Antibody Fv mutants against alpha-galactosidase

The target was alpha-galactosidase from Strongyloidea: MSNDLRVIAPEFRRILLNRDVIAIDQDPLGRMGRLMAYMSGISIYVKSITPVYAYDTSFAIAMLNRRNRTNAVQLRLRNLGLTNGRGYLLKNLWSNTPVITVYPSHTLRLRVPATGASMYRAELIKPA

The starting Fv, numbered sequentially along each chain, was: VH: QVQLQESGPGLVKPSQTLSLTCSFSGFSDPASMGWLGWIRQPSGKGLEWLAYIDYKGNTDYNPSLKSRLTISKDTSKNQVSLKITSVTAADTAVYFCAREFVNLLDIWGQGTLVTVSS VL: DIQMTQSTSSLSASVGDRVTITCRASQRIGTSVAWYQQKPGKAVKLLIYYASVLYSGVPSRFSGSGSGTDYTLTISSLQQEDFATYFCQQTYDPPPTFGQGTKLEIK

Computed backbone of the complex, before any changes:
């Protein structure tokens, strides 16, 4: 079964008109999203994206909630493959909220709406 | 600049329904609202989260209070409202409207005091 | 629910002092702690998230540390505008829970 983000989220079609989501889908790195975790009815997909510095990529994180209640998931970033200690700029692509800096050791608690989705861009911070 | 302003009744009698309104402004579009919700602080006590709502109308409630809470929005009026049924003296508190993203509260109103008394 | 405890309810200090405010979690929560500043009649401000990351626009005299169960907020050189109540929040597990606050007063 394919873990492609575009295949697994039919409502994602409507969201694909969002400029930030279109940029994730069309990222020149060309990598597929992969199912990295499933917990509490929430599927968590991670896709490697640009920019890339040396061997380390930036990431997109998508969460799909199959339940009819809003729920939260705890995501240790290191466990999703975000391992560069320089950190990442995290942007919510569904909600135009502030960008924050996060690190591999951080555990995010992210809310996913009932029968809905959340999507984040984690841009690897440029080396000095 | 985003601003949140609470309004409430000041005084409510026991067993009645408490209604609170948060008026918001300065979001560039509905999606930038994020999650708006309510946090209360009883006198001399810590803060307690009550409920959140997002711009699409999804809700999240404190499970210990859920049976008494209803959060709603009216985006045409730029308002989020909270109702708390069957109030008692334990519901006396300062009520804050706040915006949540990634479990952080980056925008707060100034709070409104509600007293439940006969 | 995870209980957050600030054992000191008030603290007196003078302008220029180094001040440390503490918070303890009832279980290990790693770096999942935020710190807030509350002044009467003003909106609460987010200062620190993930125990040690400074929020945008917050003066560099504020810093945070801790992992596990014990966390500190430090003000390196206290300014007049820093007299306020400070409280911690755990960001680890629902529901979000808060310390009771530590009021920082002029000595």
């Amino acid at each position: 079964m394919s873990n492609d983000l575009r295949v697994i989220a039919p409502e994602f079609r409507r969201i694909l008109l969002n400029r930030d989501v279109i940029a994730i889908d069309q990222d020149p790195l060309g990598r597929m999203g992969r199912l990295m975790a499933y917990m509490s009815g929430i599927s968590i997909y991670v896709k490697s994206i640009t920019p890339v510095y040396a061997y380390d990529t930036s990431f997109a994180i998508a969460m799909l909630n199959r339940r009819n209640r809003t729920n939260a998931v705890q995501l240790r970033l290191r466990n999703l493959g975000l391992t560069n200690g320089r950190g990442y700029l995290l942007k919510n692509l569904w909600s135009n909220t502030p960008v924050i800096t996060v690190y591999p050791s951080h555990t995010l608690r992210l809310r996913v709406p009932a029968t809905g989705a959340s999507m984040y861009r984690a841009e690897l911070i440029k080396p000095a | 600049q985003v601003q949140l302003q609470e309004s409430g009744p000041g005084l409510v009698k026991p067993s009645q329904t408490l209604s609170l309104t948060c008026s918001f402004s300065g979001f560039s579009d509905p999606a930038s609202m994020g999650w708006l919700g309510w946090i209360r602080q009883p006198s001399g006590k810590g803060l307690e989260w009550l409920a959140y709502i997002d711009y699409k109308g999804n809700t999240d409630y404190n499970p210990s209070l859920k049976s008494r809470l209803t959060i709603s929005k009216d985006t045409s009026k730029n308002q989020v409202s909270l109702k708390i049924t069957s109030v008692t003296a334990a519901d006396t508190a300062v009520y804050f409207c706040a915006r949540e993203f990634v479990n952080l509260l980056d925008i707060w109103g100034q709070g409104t005091l509600v007293t439940v008394s006969s | 629910d995870i209980q957050m405890t600030q054992s000191t309810s008030s603290l007196s200090a003078s302008v220029g002092d180094r001040v440390t405010i503490t918070c303890r979690a009832s279980q290990r929560i790693g770096t999942s702690v935020a710190w807030y500043q509350q002044k009467p009649g003003k909106a609460v401000k987010l200062l620190i998230y993930y125990a040690s990351v400074l929020y945008s626009g917050v003066p560099s005299r504020f810093s945070g540390s801790g992992s596990g169960t014990d966390y500190t907020l430090t003000i390196s050189s206290l300014q007049q505008e820093d007299f306020a109540t400070y409280f911690c929040q755990q960001t680890y597990d629902p529901p979000p829970t808060f310390g009771q606050g530590t009021k920082l007063e002029i000595k």

All structures and binding outcomes described here were predicted computationally, and none was measured.

The first mutant changed VL tyrosine 55 to glutamate and was expected to reduce affinity sharply. This CDR-L2 tyrosine only grazed target Pro98, yet with glutamate the Fv could not be placed reliably on the target. So marginal a contact did not explain the loss, though a charge may have been unwelcome near the nonpolar target residues Pro98 and Ile100. The starting design remained the parent sequence.

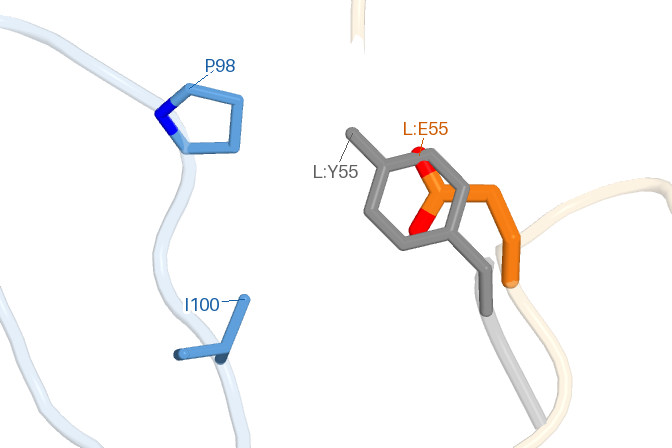
VL tyrosine 55 (gray) to glutamate (orange), overlaid on the parent's pose, with target Pro98 and Ile100 in blue. Here and below, any dashes link polar atoms that lie close in one sampled model; only those that persist from model to model count as bonds in the text.

Mutating VH serine 32 to arginine left predicted affinity essentially unchanged. In CDR-H1, the serine had brushed target Asn96 and Thr97, whereas the arginine rested against Asn96. VH Lys56 also came close to the like-charged target Arg14, which may have offset any benefit. The mutation was not kept.

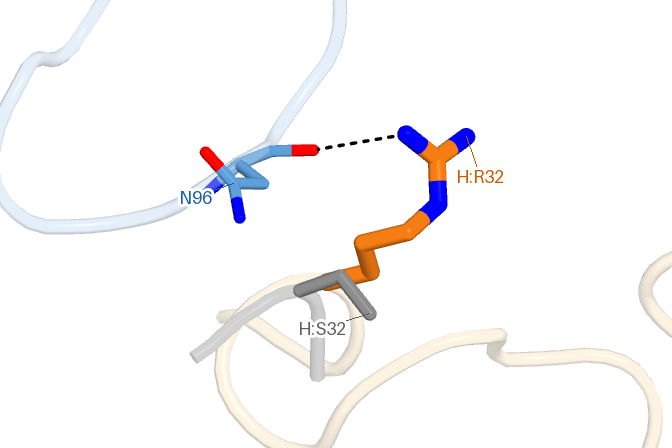
VH serine 32 to arginine, with target Asn96.

VH tyrosine 52 to glutamine was expected to reduce affinity greatly and was discarded. The CDR-H2 ring had lain against target Arg111, and the mutant gave no trustworthy binding pose. An aromatic face suits the flat, charged end of an arginine, and glutamine probably could not replace it.

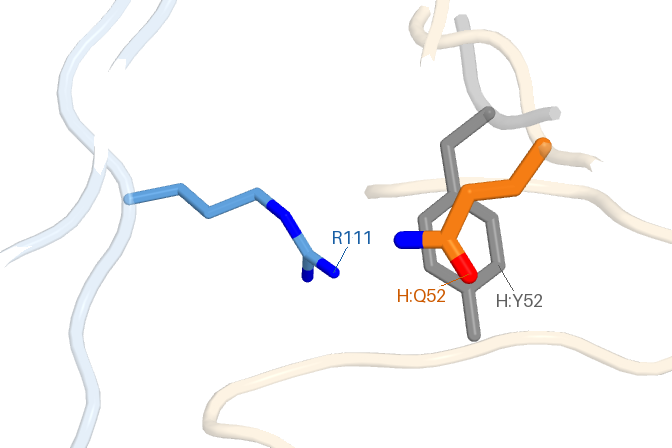
VH tyrosine 52 to glutamine, with target Arg111.

A large reduction in affinity was also predicted for VH glycine 34 to serine. This CDR-H1 glycine made no consistent contact with the target, so no lost interaction accounted for the mutant's uncertain placement. The site may lack room for a side chain, or need a backbone shape that favors glycine. The parent sequence stood.

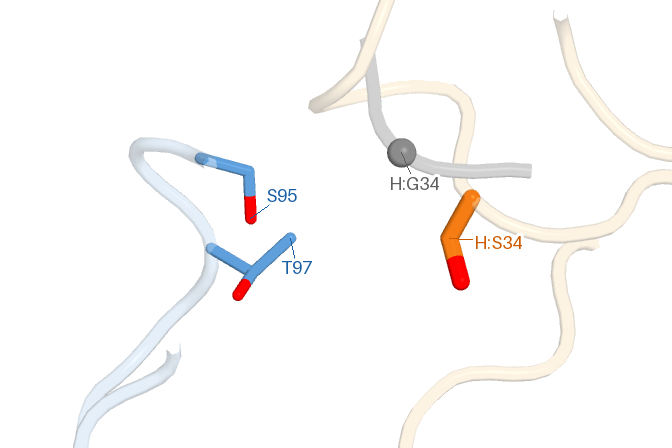
VH glycine 34 to serine, with target Ser95 and Thr97.

Changing VL threonine 91 to isoleucine was expected to enhance affinity, and this mutant became the parent sequence. The CDR-L3 threonine had only skimmed target Arg109, and the isoleucine had no persistent target contact at all. Elsewhere, VH Asn103 and VL Tyr50 gained hydrogen bonds to the target backbone at Arg109 and Thr107, respectively, and VH Leu104 settled against target Ile100. The effect therefore seemed indirect, perhaps arising from better packing among the antibody's own loops.

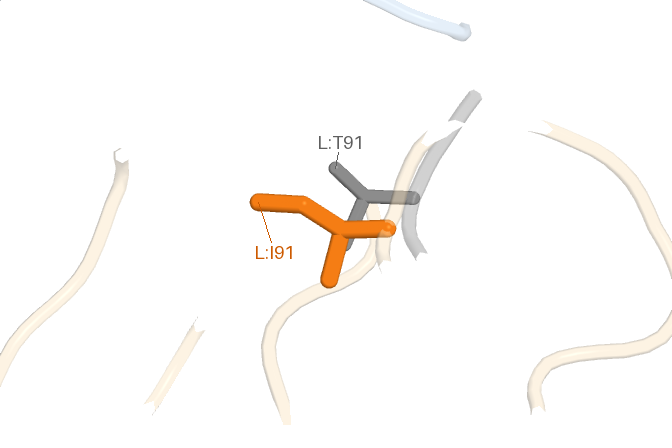
VL threonine 91 to isoleucine, with no target residue near enough to show.

The next mutant combined VH asparagine 58 to glutamine with VL tyrosine 50 to histidine, and its predicted affinity fell steeply. In CDR-H2, Asn58 had hydrogen-bonded to target Thr70. In CDR-L2, Tyr50 had packed against target His106 and Leu108 while bonding to the backbone of Thr107. No dependable pose emerged for the mutant. The shorter histidine or the longer glutamine could each have spoiled that geometry, and both were dropped.

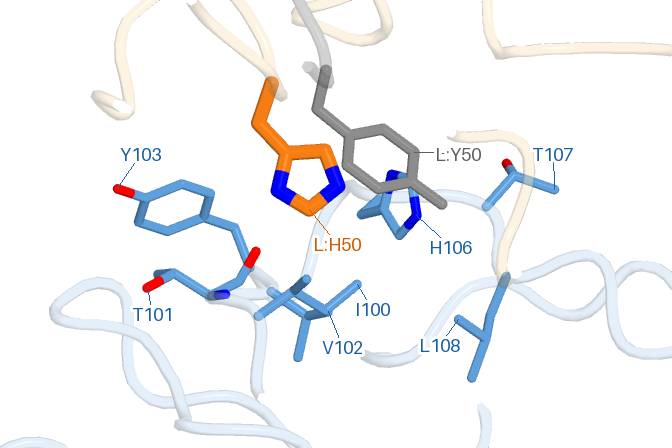
VL tyrosine 50 to histidine, with target residues including His106, Thr107 and Leu108.

VL proline 94 to aspartate was expected to enhance affinity greatly. The CDR-L3 proline had simply leaned on target Arg109, while the aspartate kept that contact and added a salt bridge, the likely source of the gain. Nearby, VL Ser32 replaced VL Tyr50 in bonding to the backbone of target Thr107, and target Gln74 gained packing from VL Tyr92 but lost its hydrogen bond with VL Asp93. The mutation joined VL Ile91 in the parent sequence.

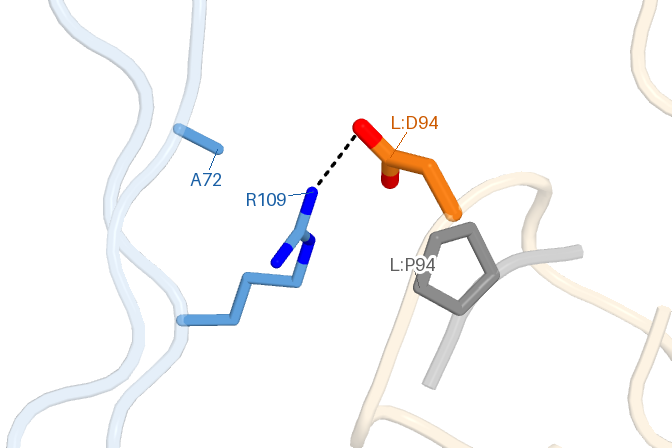
VL proline 94 to aspartate, with target Ala72 and Arg109.

Mutating VH arginine 99 to tyrosine reduced predicted affinity, so the arginine stayed. It had made only glancing contact with target Thr97 and Pro98 from CDR-H3, and the tyrosine packed more fully against Thr97. However, VH Phe101 traded Thr97 for target Leu90, Lys91 and Asn92, VH Ala31 left target Ser95, and VL Ser32 lost its bond to target Thr107. The new ring may have unsettled its neighbors more than its own contact was worth.

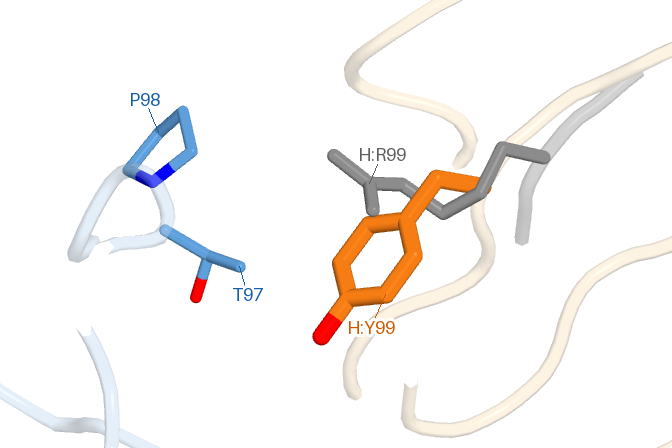
VH arginine 99 to tyrosine, with target Thr97 and Pro98.

No appreciable change in affinity was expected from VH serine 32 to aspartate. The serine by now packed against target Asn96, and the aspartate added a hydrogen bond to that residue's backbone. Meanwhile, VH Thr59 and Asp60 lost contacts with target Thr70, as did VL Ser32 with target Thr107. With neither charge making a difference, this position appeared tolerant, and serine was retained.

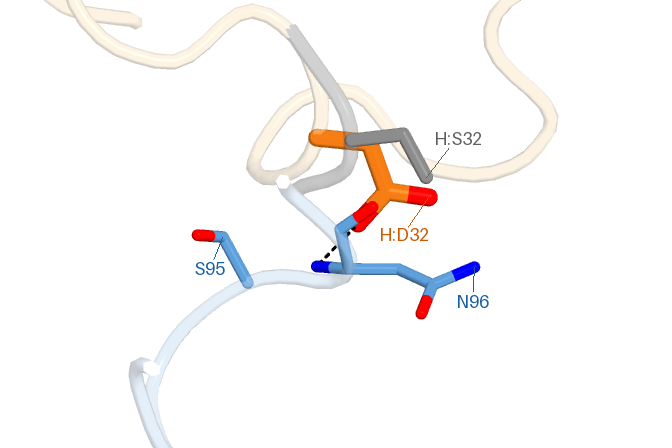
VH serine 32 to aspartate, with target Ser95 and Asn96.

VH phenylalanine 101 to isoleucine was predicted to leave affinity about the same and was not adopted. The CDR-H3 ring had covered target Thr97, Pro98 and Ile100, of which the isoleucine retained only Thr97. Some contacts elsewhere also lapsed, but VH Ser28 gained a hydrogen bond to target Asn96 and VH Asn103 packed against target Arg109, possibly compensating.

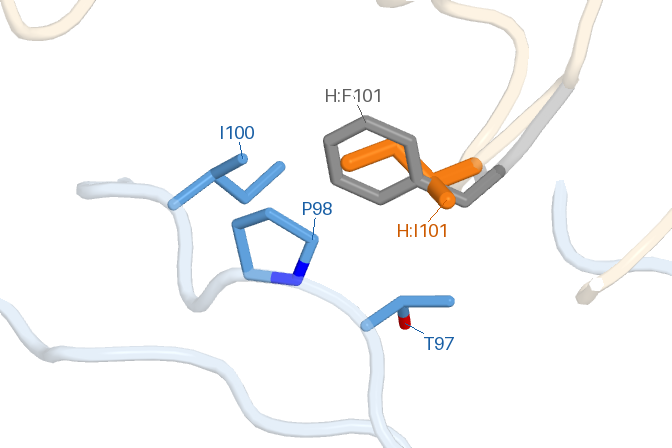
VH phenylalanine 101 to isoleucine, with target Thr97, Pro98 and Ile100.

Together, VH aspartate 54 to asparagine and VL valine 53 to phenylalanine were expected to reduce affinity. The CDR-H2 position scarcely reached target Pro113 with either side chain. In CDR-L2, the valine had contacted target Tyr103, and the phenylalanine extended to Thr101 and His106 as well. This broader packing did not explain the decline, which could not be assigned to either mutation. Neither was carried forward.

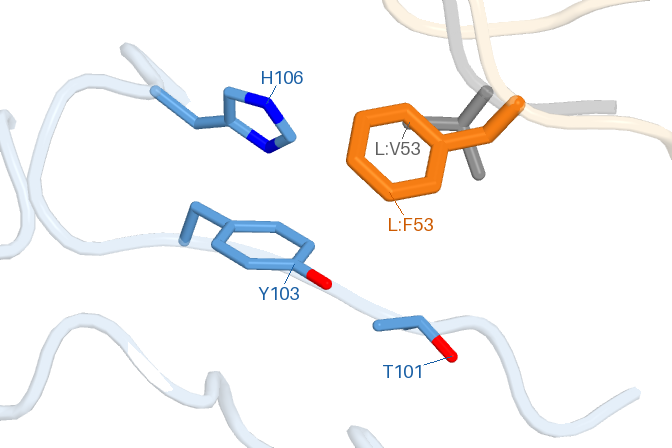
VL valine 53 to phenylalanine, with target Thr101, Tyr103 and His106.

With VH lysine 56 to glutamate, computed affinity held roughly steady. The CDR-H2 lysine had just reached target Trp94, while the glutamate formed a salt bridge with target Arg14, and VH Ala31 lost its packing against target Ser95. A peripheral salt bridge competes with water, which may be why it added little. The parent sequence kept its lysine.

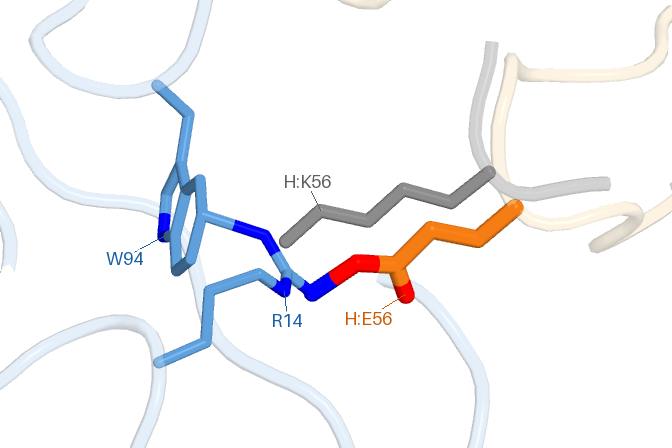
VH lysine 56 to glutamate, with target Arg14 and Trp94.

Pairing VH serine 28 to proline with VH asparagine 103 to serine was expected to enhance affinity, and both entered the parent sequence. In CDR-H1, position 28 merely exchanged a faint contact with target Asn96 for one with Thr97. In CDR-H3, the asparagine had sat loosely beside target Arg109 and Arg111, whereas the smaller serine nestled against Arg109 and hydrogen-bonded to both its backbone and side chain. That suggested a closer fit, but VH Asp29, next to the proline, also gained a bond to target Ser95, so either mutation could have contributed.

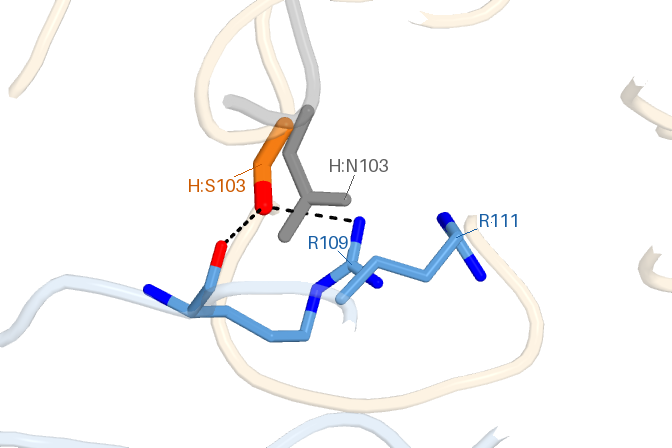
VH asparagine 103 to serine, with target Arg109 and Arg111.

VH tryptophan 35 to aspartate, made with VL tyrosine 49 to glutamine, was predicted to reduce affinity severely. The CDR-H1 tryptophan had lain against target Arg111 and Pro113, and the framework tyrosine had covered target Ile100 while bonding to the backbone of Thr101. Only light contacts remained, from the aspartate to target Ser95 and Thr97 and from the glutamine to Ile100. Losing one or both rings probably outweighed the new contacts of VH Tyr55 with target Trp94 and Ser95. The pair was rejected.

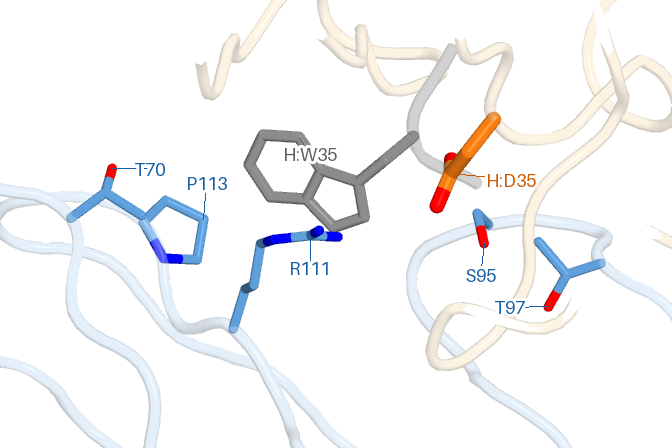
VH tryptophan 35 to aspartate, with target Thr70, Ser95, Thr97, Arg111 and Pro113.

Changing VL aspartate 93 to tryptophan was expected to be about neutral for affinity. The CDR-L3 aspartate had lightly touched target Gln74 and Arg109, and the tryptophan spread across both, along with target Ala72 and Val73. The contacts did not reveal why the added surface brought no benefit, and the mutation was left out.

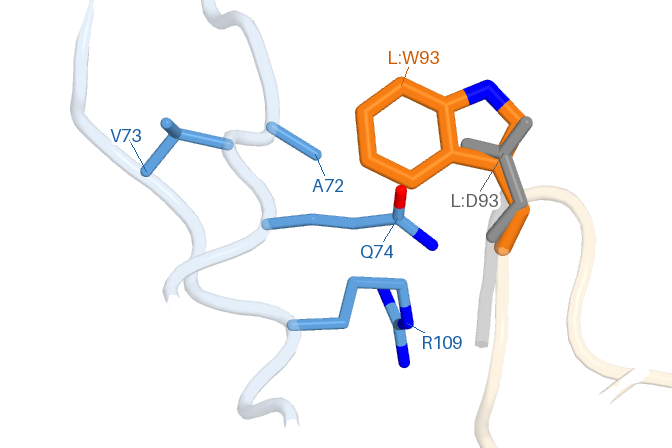
VL aspartate 93 to tryptophan, with target Ala72, Val73, Gln74 and Arg109.

The best design of the series carried VH Pro28 and Ser103 with VL Ile91 and Asp94. Its interface was modelled with confidence, and its predicted affinity was far above that of the start.

Its sequence was: VH: QVQLQESGPGLVKPSQTLSLTCSFSGFPDPASMGWLGWIRQPSGKGLEWLAYIDYKGNTDYNPSLKSRLTISKDTSKNQVSLKITSVTAADTAVYFCAREFVSLLDIWGQGTLVTVSS VL: DIQMTQSTSSLSASVGDRVTITCRASQRIGTSVAWYQQKPGKAVKLLIYYASVLYSGVPSRFSGSGSGTDYTLTISSLQQEDFATYFCQQIYDDPPTFGQGTKLEIK

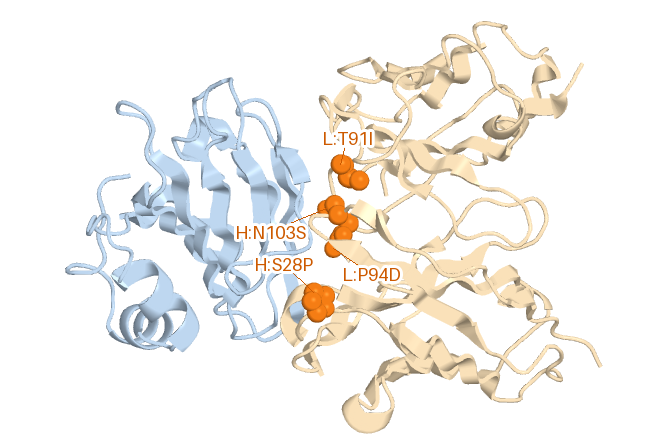
The final complex, with the target in pale blue, the Fv in pale orange and the side chains that differ from the start as orange spheres.

Overall, the predictions favored a binder that surrounded target Arg109 and Arg111 with acidic and aromatic side chains. VL Asp94 bridged both arginines in the final model, VH Asp60 and Glu100 paired with Arg111, and VH Trp35 and Tyr52 lay against it. A small hydrogen-bonding residue at VH 103 appeared to suit Arg109. The target's nonpolar patch of Leu90, Ile100, Leu108 and Leu110 was met by hydrophobic side chains at VH 101, 102 and 104, and by VL Tyr49 and Tyr50, which also bonded to the target backbone. Behind these contacts, isoleucine was preferred to threonine at VL 91.

The predictions argued against replacing the interface tyrosines and tryptophan with smaller polar residues, although several were tested only in pairs. They also favored keeping VH Gly34, VH Arg99 and VL Tyr55, despite their having little or no target contact. Extra charge at VH 32, a reversed charge at VH 56 and more bulk at VL 93 each added contacts without enhancing predicted affinity.